Reworking a minibinder against an alpha/beta hydrolase family protein

The target is an alpha/beta hydrolase family protein from Pseudomonadota; the sequence shown may be a single domain of it.

Target sequence: MKKTVYYLPGMGGRLHTGLGRGIHDRNYKIVGRETLGEFQKLAFQDKIDIVKNDLVEHFWYPDAKVVVNSFGAYLFLHAQLTMDPYPGQVLILSPIIGGSNYDEKMMRFYPPRADFLVQAASEGTYPVPLDAQIHVGSEDWQSGPEGVVVFGSAVGIPVTVLDGEGHMMRLDYVGGVLDKHLR

Starting minibinder sequence: MSPLDKRLLKKLKEFMKSLGIEAVASIKNGIVTVNIEATSDESFEKLAEYLKEKFKGYGVLLIRVN

Predicted complex (target, then binder):
């Protein structure tokens, strides 16, 4: 019987393309939330509440498999702010942690509540998921690898920085990490 | 567009006018997008901080072009 992975893709991502296809090709069923359509239209807190309910109702046990990417990672990390430490296994890829600057003179991006994760980490109040790992490219301006490393260090989540990679890390690397996470 | 969105957008436009910024601003799906032309680095920073503080419940995308 196939196990189910809880998957949160990035903005505009679909559960069965890109990384989701990789999960499916590894013989797992996928449940998750696409930030598209009706879910996209929800207030940020409503999105967080839905993710919290999904995790509590269906994925709240030590061997649960969670994969989160980019904005999907942001949703998971915000959901964790108001839950007990997540008991399952979380693979966090190219996460949004807070604001980012592609070219700090030309573009600013601030996700909703851009400072909340960083502030909780710096204050020592972030509820740390029990088994999580972060992977981020050294050239990933959207995630901001320096900020990701600071966040991971502050809360106790190991961070791997992949030299020379951007927001879309190379497929063979991601596939290898996914293989280890889903075995 | 919600009454709150309309109020925030009105205040944003007033703030941008006070800085001498010509911009197109809109709110859609919880994201405020601001496209500005030709402004000083100082005014750009002030606008970025305003958006970060006043639109905390929103995603913010601020883009400056030539």
């Amino acid at each position: 019987m196939k196990k189910t992975v809880y998957y949160l893709p990035g903005m505009g991502g679909r559960l069965h393309t890109g990384l989701g296809r990789g999960i499916h090709d590894r013989n797992y069923k996928i449940v998750g939330r696409e930030t598209l359509g009706e879910f996209q239209k929800l207030a940020f807190q409503d999105k967080i509440d839905i993710v919290k309910n999904d995790l509590v109702e269906h994925f709240w046990y030590p061997d649960a498999k969670v994969v989160v990417n980019s904005f999907g990672a942001y949703l998971f990390l915000h959901a964790q702010l108001t839950m007990d430490p997540y008991p399952g296994q979380v693979l966090i890829l190219s996460p949004i942690i807070g604001g980012s600057n592609y070219d700090e003179k030309m573009m600013r991006f601030y996700p909703p509540r851009a400072d909340f994760l960083v502030q909780a980490a710096s204050e020592g109040t972030y509820p740390v998921p029990l088994d999580a790992q972060i992977h981020v490219g050294s050239e990933d301006w959207q995630s901001g690898p320096e900020g990701v490393v600071v966040f991971g260090s502050a809360v106790g989540i190991p961070v791997t920085v992949l030299d020379g990679e951007g927001h879309m890390m190379r497929l063979d690397y991601v596939g290898g990490v996914l293989d280890k996470h889903l075995r | 567009m919600s009454p709150l969105d309309k109020r925030l957008l009105k205040k944003l436009k007033e703030f941008m006018k006070s800085l001498g910024i010509e911009a197109v601003a809109s709110i859609k799906n919880g994201i405020v997008t601001v496209n500005i032309e030709a402004t000083s680095d100082e005014s750009f920073e002030k606008l970025a901080e305003y958006l970060k503080e006043k639109f905390k419940g929103y995603g913010v995308l601020l883009i400056r072009v030539n």

No laboratory measurements stand behind this account: the structures and the binding effects alike are computational predictions.

The first variant carried one substitution, K52→M, in the binder's second helix. K52 lay against the target's Y110 and formed a salt bridge with the target's D115. The change was computed to be unfavorable, and the starting design remained the current lead. In the model, M52 still rested on Y110 and also reached A114, but an uncharged side chain cannot pair with D115, and losing that charge pairing is the likely reason.

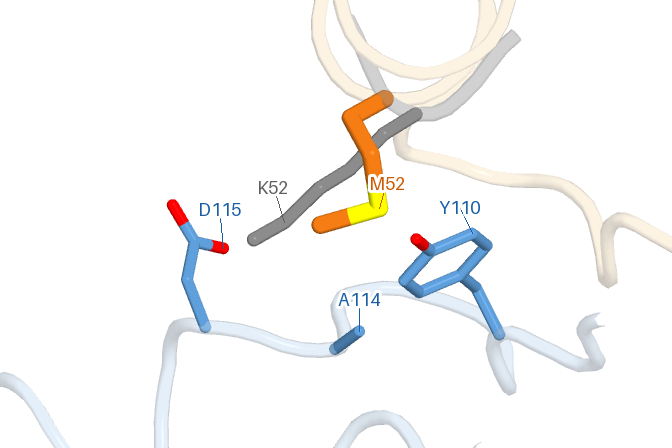
K52→M, with the old side chain in gray, the new one in orange and the target's Y110, A114 and D115 in blue. Each close-up shows one of several predicted models, with close polar atoms joined by dashes; the discussion ignores those that don't recur across predictions.

The next variant combined F44→K/G59→M/V60→I. The binder's F44, in helix 2, packed against the target's K105 and R108. G59 and V60 sit on strand 3, where G59 made only slight contact with the target's Y110, P111 and P112, while V60 packed on Y110 and shared a backbone hydrogen bond with it. Together the three were expected to hurt binding, so none was kept. M59 gained contact with the target's M11, F71 and F109, and I60 kept V60's contacts. K44, however, now sat close to R108, and two positive charges repel; that may have contributed, though the three effects cannot be separated.

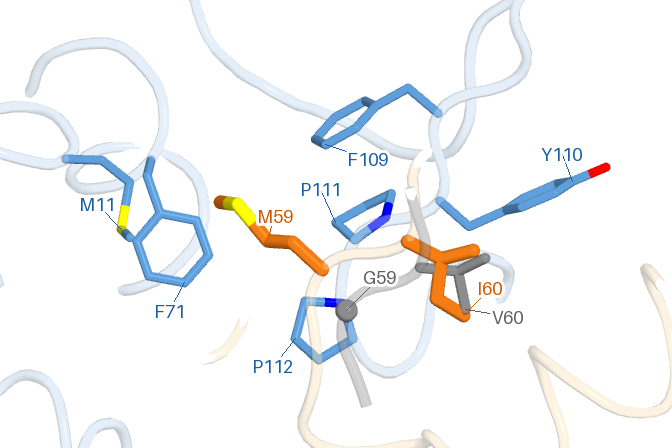
G59→M and V60→I, with the target's M11, F71, F109, Y110, P111 and P112.

F44→Y/L62→K/I63→V came next. F44 was as described above. On strand 3, L62 packed on R108 and shared a backbone hydrogen bond with it, while I63 packed on the target's M107. This variant was computed to be strongly unfavorable, and the lead stood unchanged. The model did not place it reliably, so its new contacts cannot be read. L62→K brought a positive charge toward R108, which is one plausible cause among three changes.

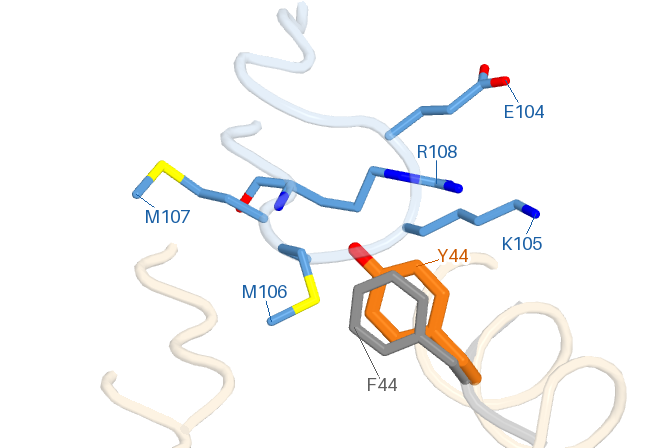
F44→Y, laid onto the earlier design's pose, with the target's E104, K105, M106, M107 and R108.

A single substitution followed, A48→K, on helix 2. A48 is small and only grazed the target's R108 and Y110. The change was expected to hurt binding badly, and A48 was retained. No dependable placement emerged, so the contacts offer no explanation. A long, positively charged side chain beside R108 would plausibly suffer from both its size and its charge.

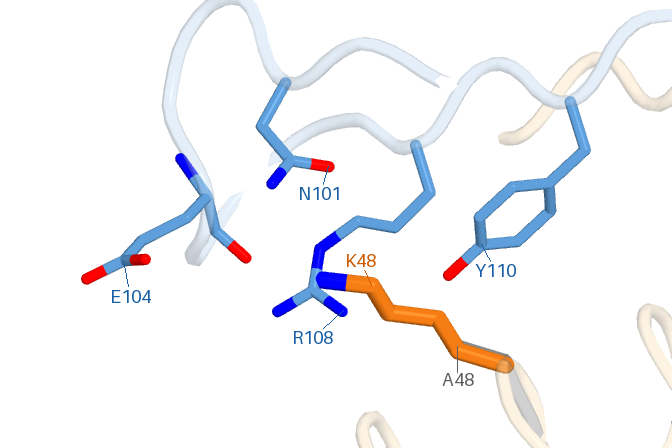
A48→K, laid onto the earlier design's pose, with the target's N101, E104, R108 and Y110.

The same alanine changed again in D41→R/A48→I/G57→I. D41, on helix 2, came near the target's K105; A48 lay by R108 and Y110; G57, in the loop after the helix, lightly touched the target's F44 and P112. Binding was again expected to suffer greatly, and the current lead was left as it was. The interface could not be modelled with confidence. D41→R exchanged a negative charge for a positive one near K105, a likely penalty, but the variant does not show how much each substitution mattered.

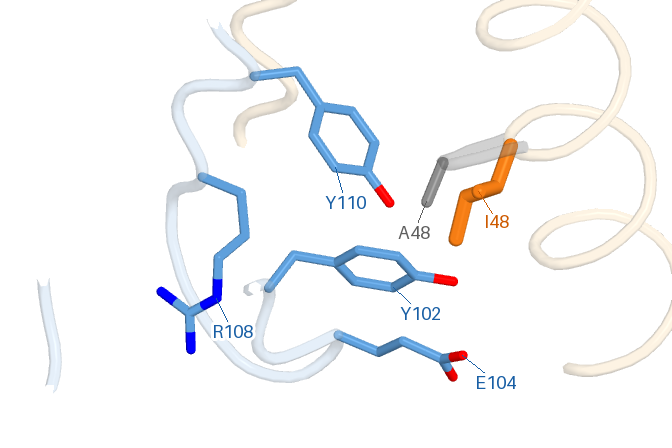
A48→I, with the target's Y102, E104, R108 and Y110.

K56→D/L61→F/L62→F altered the loop and strand 3. K56 shared a backbone hydrogen bond with the target's R113, L61 packed on M107, and L62 held R108 through its backbone and side chain. The combination was computed to be strongly unfavorable and was not adopted. Without a trustworthy pose, the cause stays open; two added phenylalanines on neighboring positions may simply have been too bulky together.

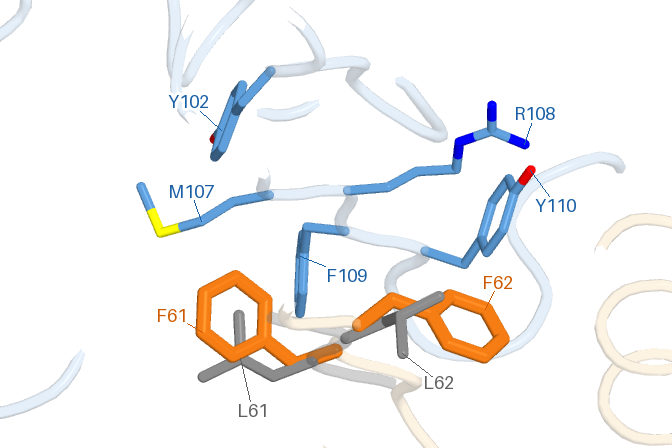
L61→F and L62→F, with the target's Y102, M107, R108, F109 and Y110.

G30→Q changed a loop glycine that had no steady contact with the target. It was expected to help, and Q30 was carried forward into a new current lead. The Q30 side chain formed a hydrogen bond to the backbone of the target's K41, and the neighboring N29 now packed on the target's Q40. A polar, uncharged side chain able to hydrogen-bond probably made use of space that glycine had left empty.

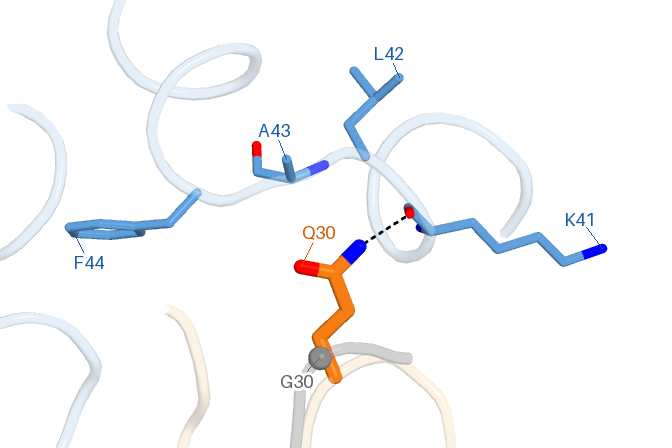
G30→Q, with the target's K41, L42, A43 and F44.

With Q30 in place, Q30→I/E45→Y/V60→A was examined. Q30 held the backbone of K41, E45 on helix 2 formed a salt bridge with R108, and V60 packed on Y110 besides its backbone hydrogen bond. The outcome was computed to be strongly unfavorable, leaving Q30 and the rest of the lead intact. The pose was too uncertain to interpret. Neither isoleucine nor tyrosine can replace the charge of E45 or the side-chain hydrogen bond of Q30, so lost polar contacts are a reasonable suspicion.

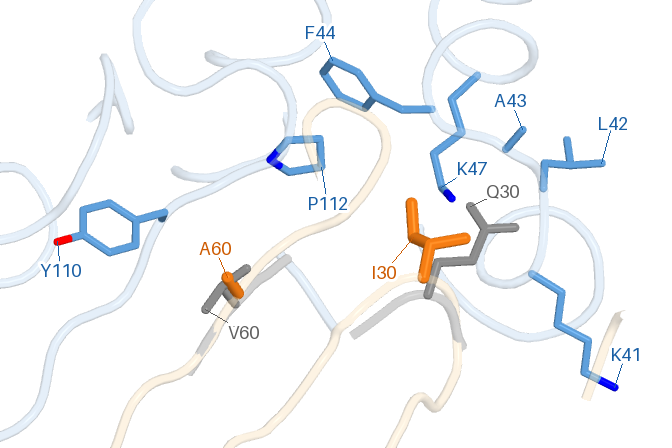
Q30→I and V60→A, with the target's K41, L42, A43, F44, K47, Y110 and P112.

K56→W/V60→Y/I63→A touched the loop and strand 3 together. K56 met R113 through its backbone, V60 met Y110, and I63 packed on M107. A large loss was expected, and the lead carried on without these changes. The model again gave no reliable contacts. I63→A removed much of the greasy surface facing M107, which could be part of the cause.

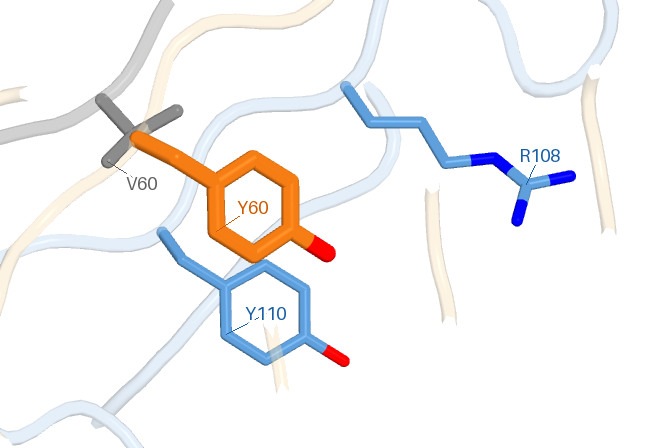
V60→Y, with the target's R108 and Y110.

Q30→K then tested the loop position alone, replacing the side chain that hydrogen-bonded to the backbone of K41. This was computed to be unfavorable, and Q30 stayed. K30 only skimmed K41 and L42, without the hydrogen bond. Its positive charge beside the target's own lysine probably made the position less comfortable.

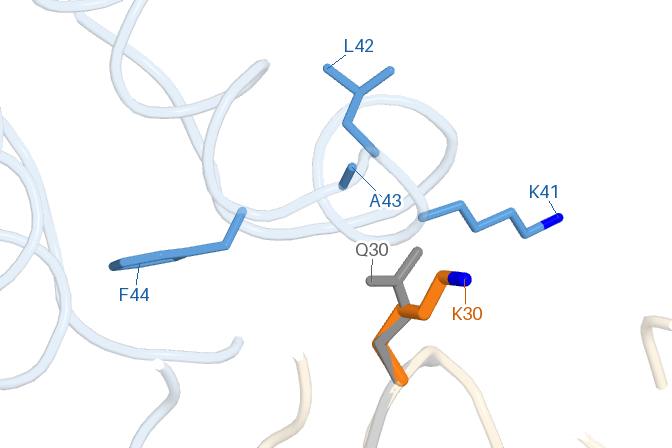
Q30→K, with the target's K41, L42, A43 and F44.

A48→M/K52→L/R64→K spanned helix 2 and strand 3. A48 grazed R108 and Y110; K52 packed on Y110 and paired with D115; R64 packed on the target's M106 and shared a backbone hydrogen bond with it. Binding was expected to be much weaker, so all three original residues were kept. The new contacts could not be established. K52→L removed the charge that had faced D115, a likely but unproven contributor.

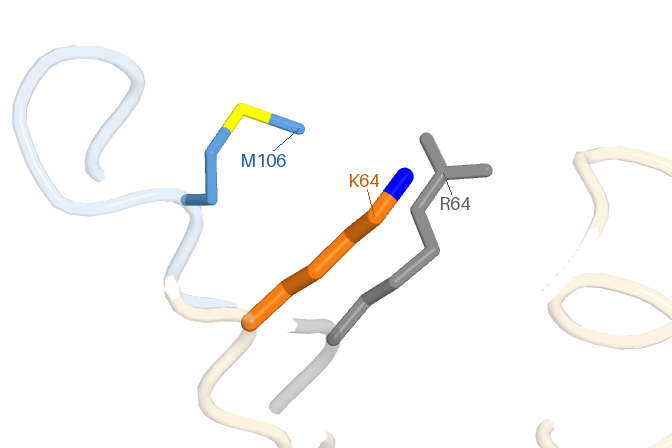
R64→K, with the target's M106.

N29→D/G57→E/L61→F changed two loop residues and one on strand 3. N29 packed on Q40, G57 barely met the target's F44 and P112, and L61 packed on M107. The set was computed to be strongly favorable, and all three joined Q30 in the new current lead. D29 reached K41 as well as Q40, E57 packed on R113 and formed a salt bridge with it, and F61 covered both M107 and F109. Added negative charge near basic residues, and a larger aromatic surface on hydrophobic ones, fit the gain, though the share of each is unknown. L61→F had also been part of an earlier losing combination, so its value may depend on its neighbors.

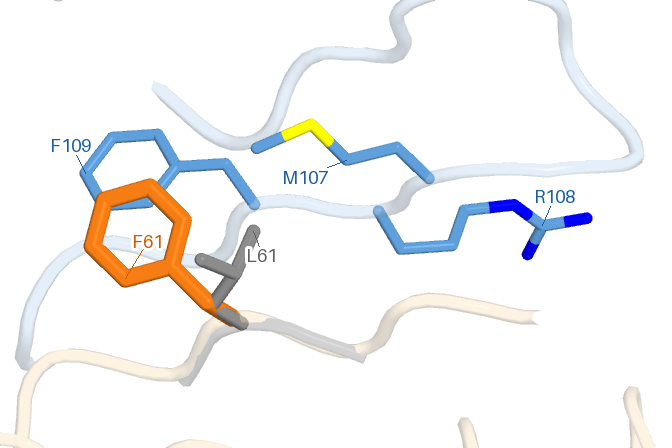
L61→F, with the target's M107, R108 and F109.

On this lead, F44→Y/K52→I/G59→E was tried. The binder's F44 packed on R108, K52 kept its contacts with Y110 and D115, and G59 lay lightly against Y110 and P112. The variant was expected to hurt binding severely and was set aside. Y44 still packed on R108, and E59 even gained contact with M11 and P112 plus a hydrogen bond to Q40. I52 kept Y110 but lost D115, so the missing salt bridge is the clearest deficit, though perhaps not the whole cause.

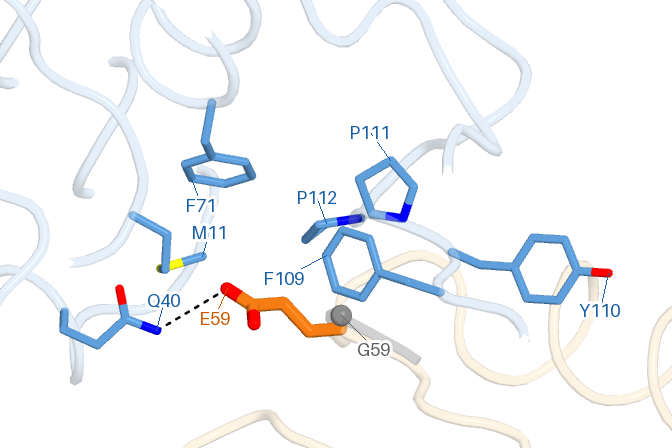
G59→E, with the target's M11, Q40, F71, F109, Y110, P111 and P112.

Q30→M/E57→W/I63→W replaced residues at both loops and on strand 3. Q30 packed on L42 and A43, E57 packed on and paired with R113, and I63 packed on M107. The result was computed to be strongly unfavorable, so the lead kept its own residues. M30 had no steady contact, and D29 no longer packed on Q40. W57 covered R113 and F116 but could not form the salt bridge, a probable part of the loss; W63 still met M107.

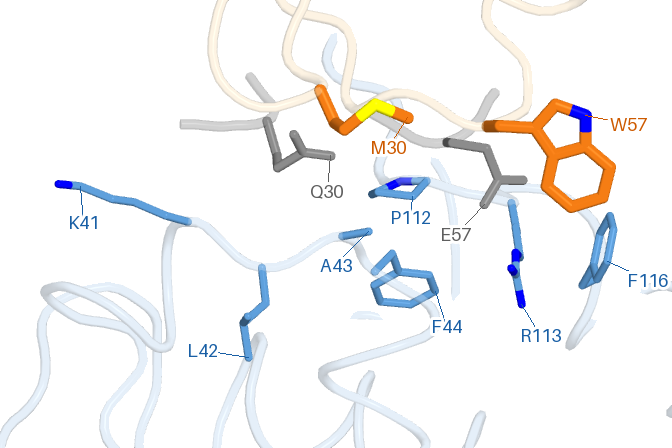
Q30→M and E57→W, with the target's K41, L42, A43, F44, P112, R113 and F116.

K56→E changed the loop residue that packed on R113 and shared a backbone hydrogen bond with it. The substitution was expected to make essentially no difference, and K56 was retained. E56 kept both contacts and added F116, while D41 gained a salt bridge with K105. Why these additions brought no predicted benefit is not clear from the contacts; the unchanged backbone hydrogen bond may explain why nothing was lost.

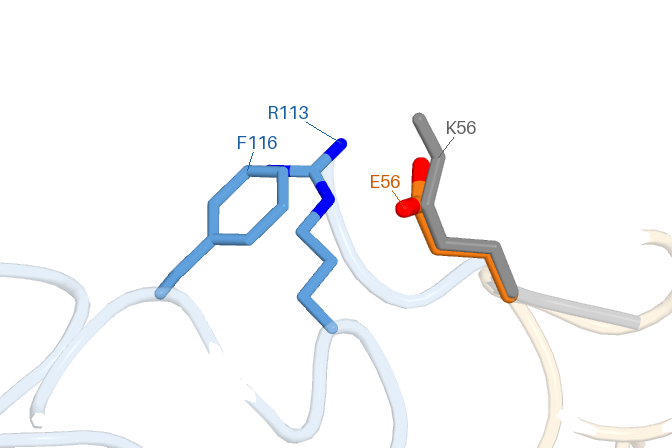
K56→E, with the target's R113 and F116.

The best design overall was therefore the lead carrying G30→Q, N29→D, G57→E and L61→F, predicted to bind far better than the starting one.

Final minibinder sequence: MSPLDKRLLKKLKEFMKSLGIEAVASIKDQIVTVNIEATSDESFEKLAEYLKEKFKEYGVFLIRVN

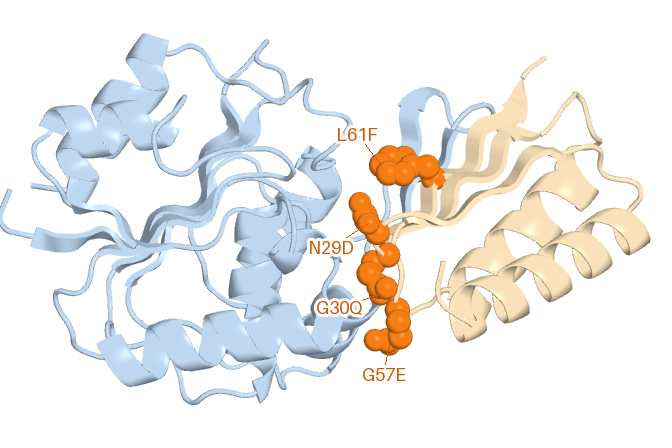
The whole final complex, with the target in pale blue, the binder in pale orange and the side chains that differ from the start as orange spheres.

For this target, the predictions favor a binder that matches a largely basic and hydrophobic surface. On helix 2, position 52 wants a lysine, which can both lie on Y110 and pair with D115: methionine alone was predicted to be worse, and leucine and isoleucine appeared only in losing combinations. Position 48 favors small alanine; lysine alone was strongly unfavorable, and isoleucine and methionine fared no better in company. E45 suits R108, and F44 packs there too, but their replacements were only tested alongside other changes.

In the loops, glutamine is favored at position 30, since lysine alone lost ground. Acidic residues at 29 and 57 appear to suit K41 and R113, although they arrived together with F61. Position 56 seems tolerant, at least of glutamate, with its backbone doing steady work.

On strand 3, the predictions favor hydrophobic side chains at 60, 61 and 63 over Y110, M107 and F109, with phenylalanine at 61 in the best design. L62 and R64 add backbone hydrogen bonds to R108 and M106. No substitution at 60, 62, 63 or 64 appeared in a winning variant, but none was tested alone, so keeping the original residues there is the cautious choice. The main things to avoid are extra positive charge near K41, K105 and R108, loss of the partners of D115 and R113, and bulk at position 48. New contacts alone are not a reliable guide: G59→M and G59→E both gained them within variants that were predicted to lose.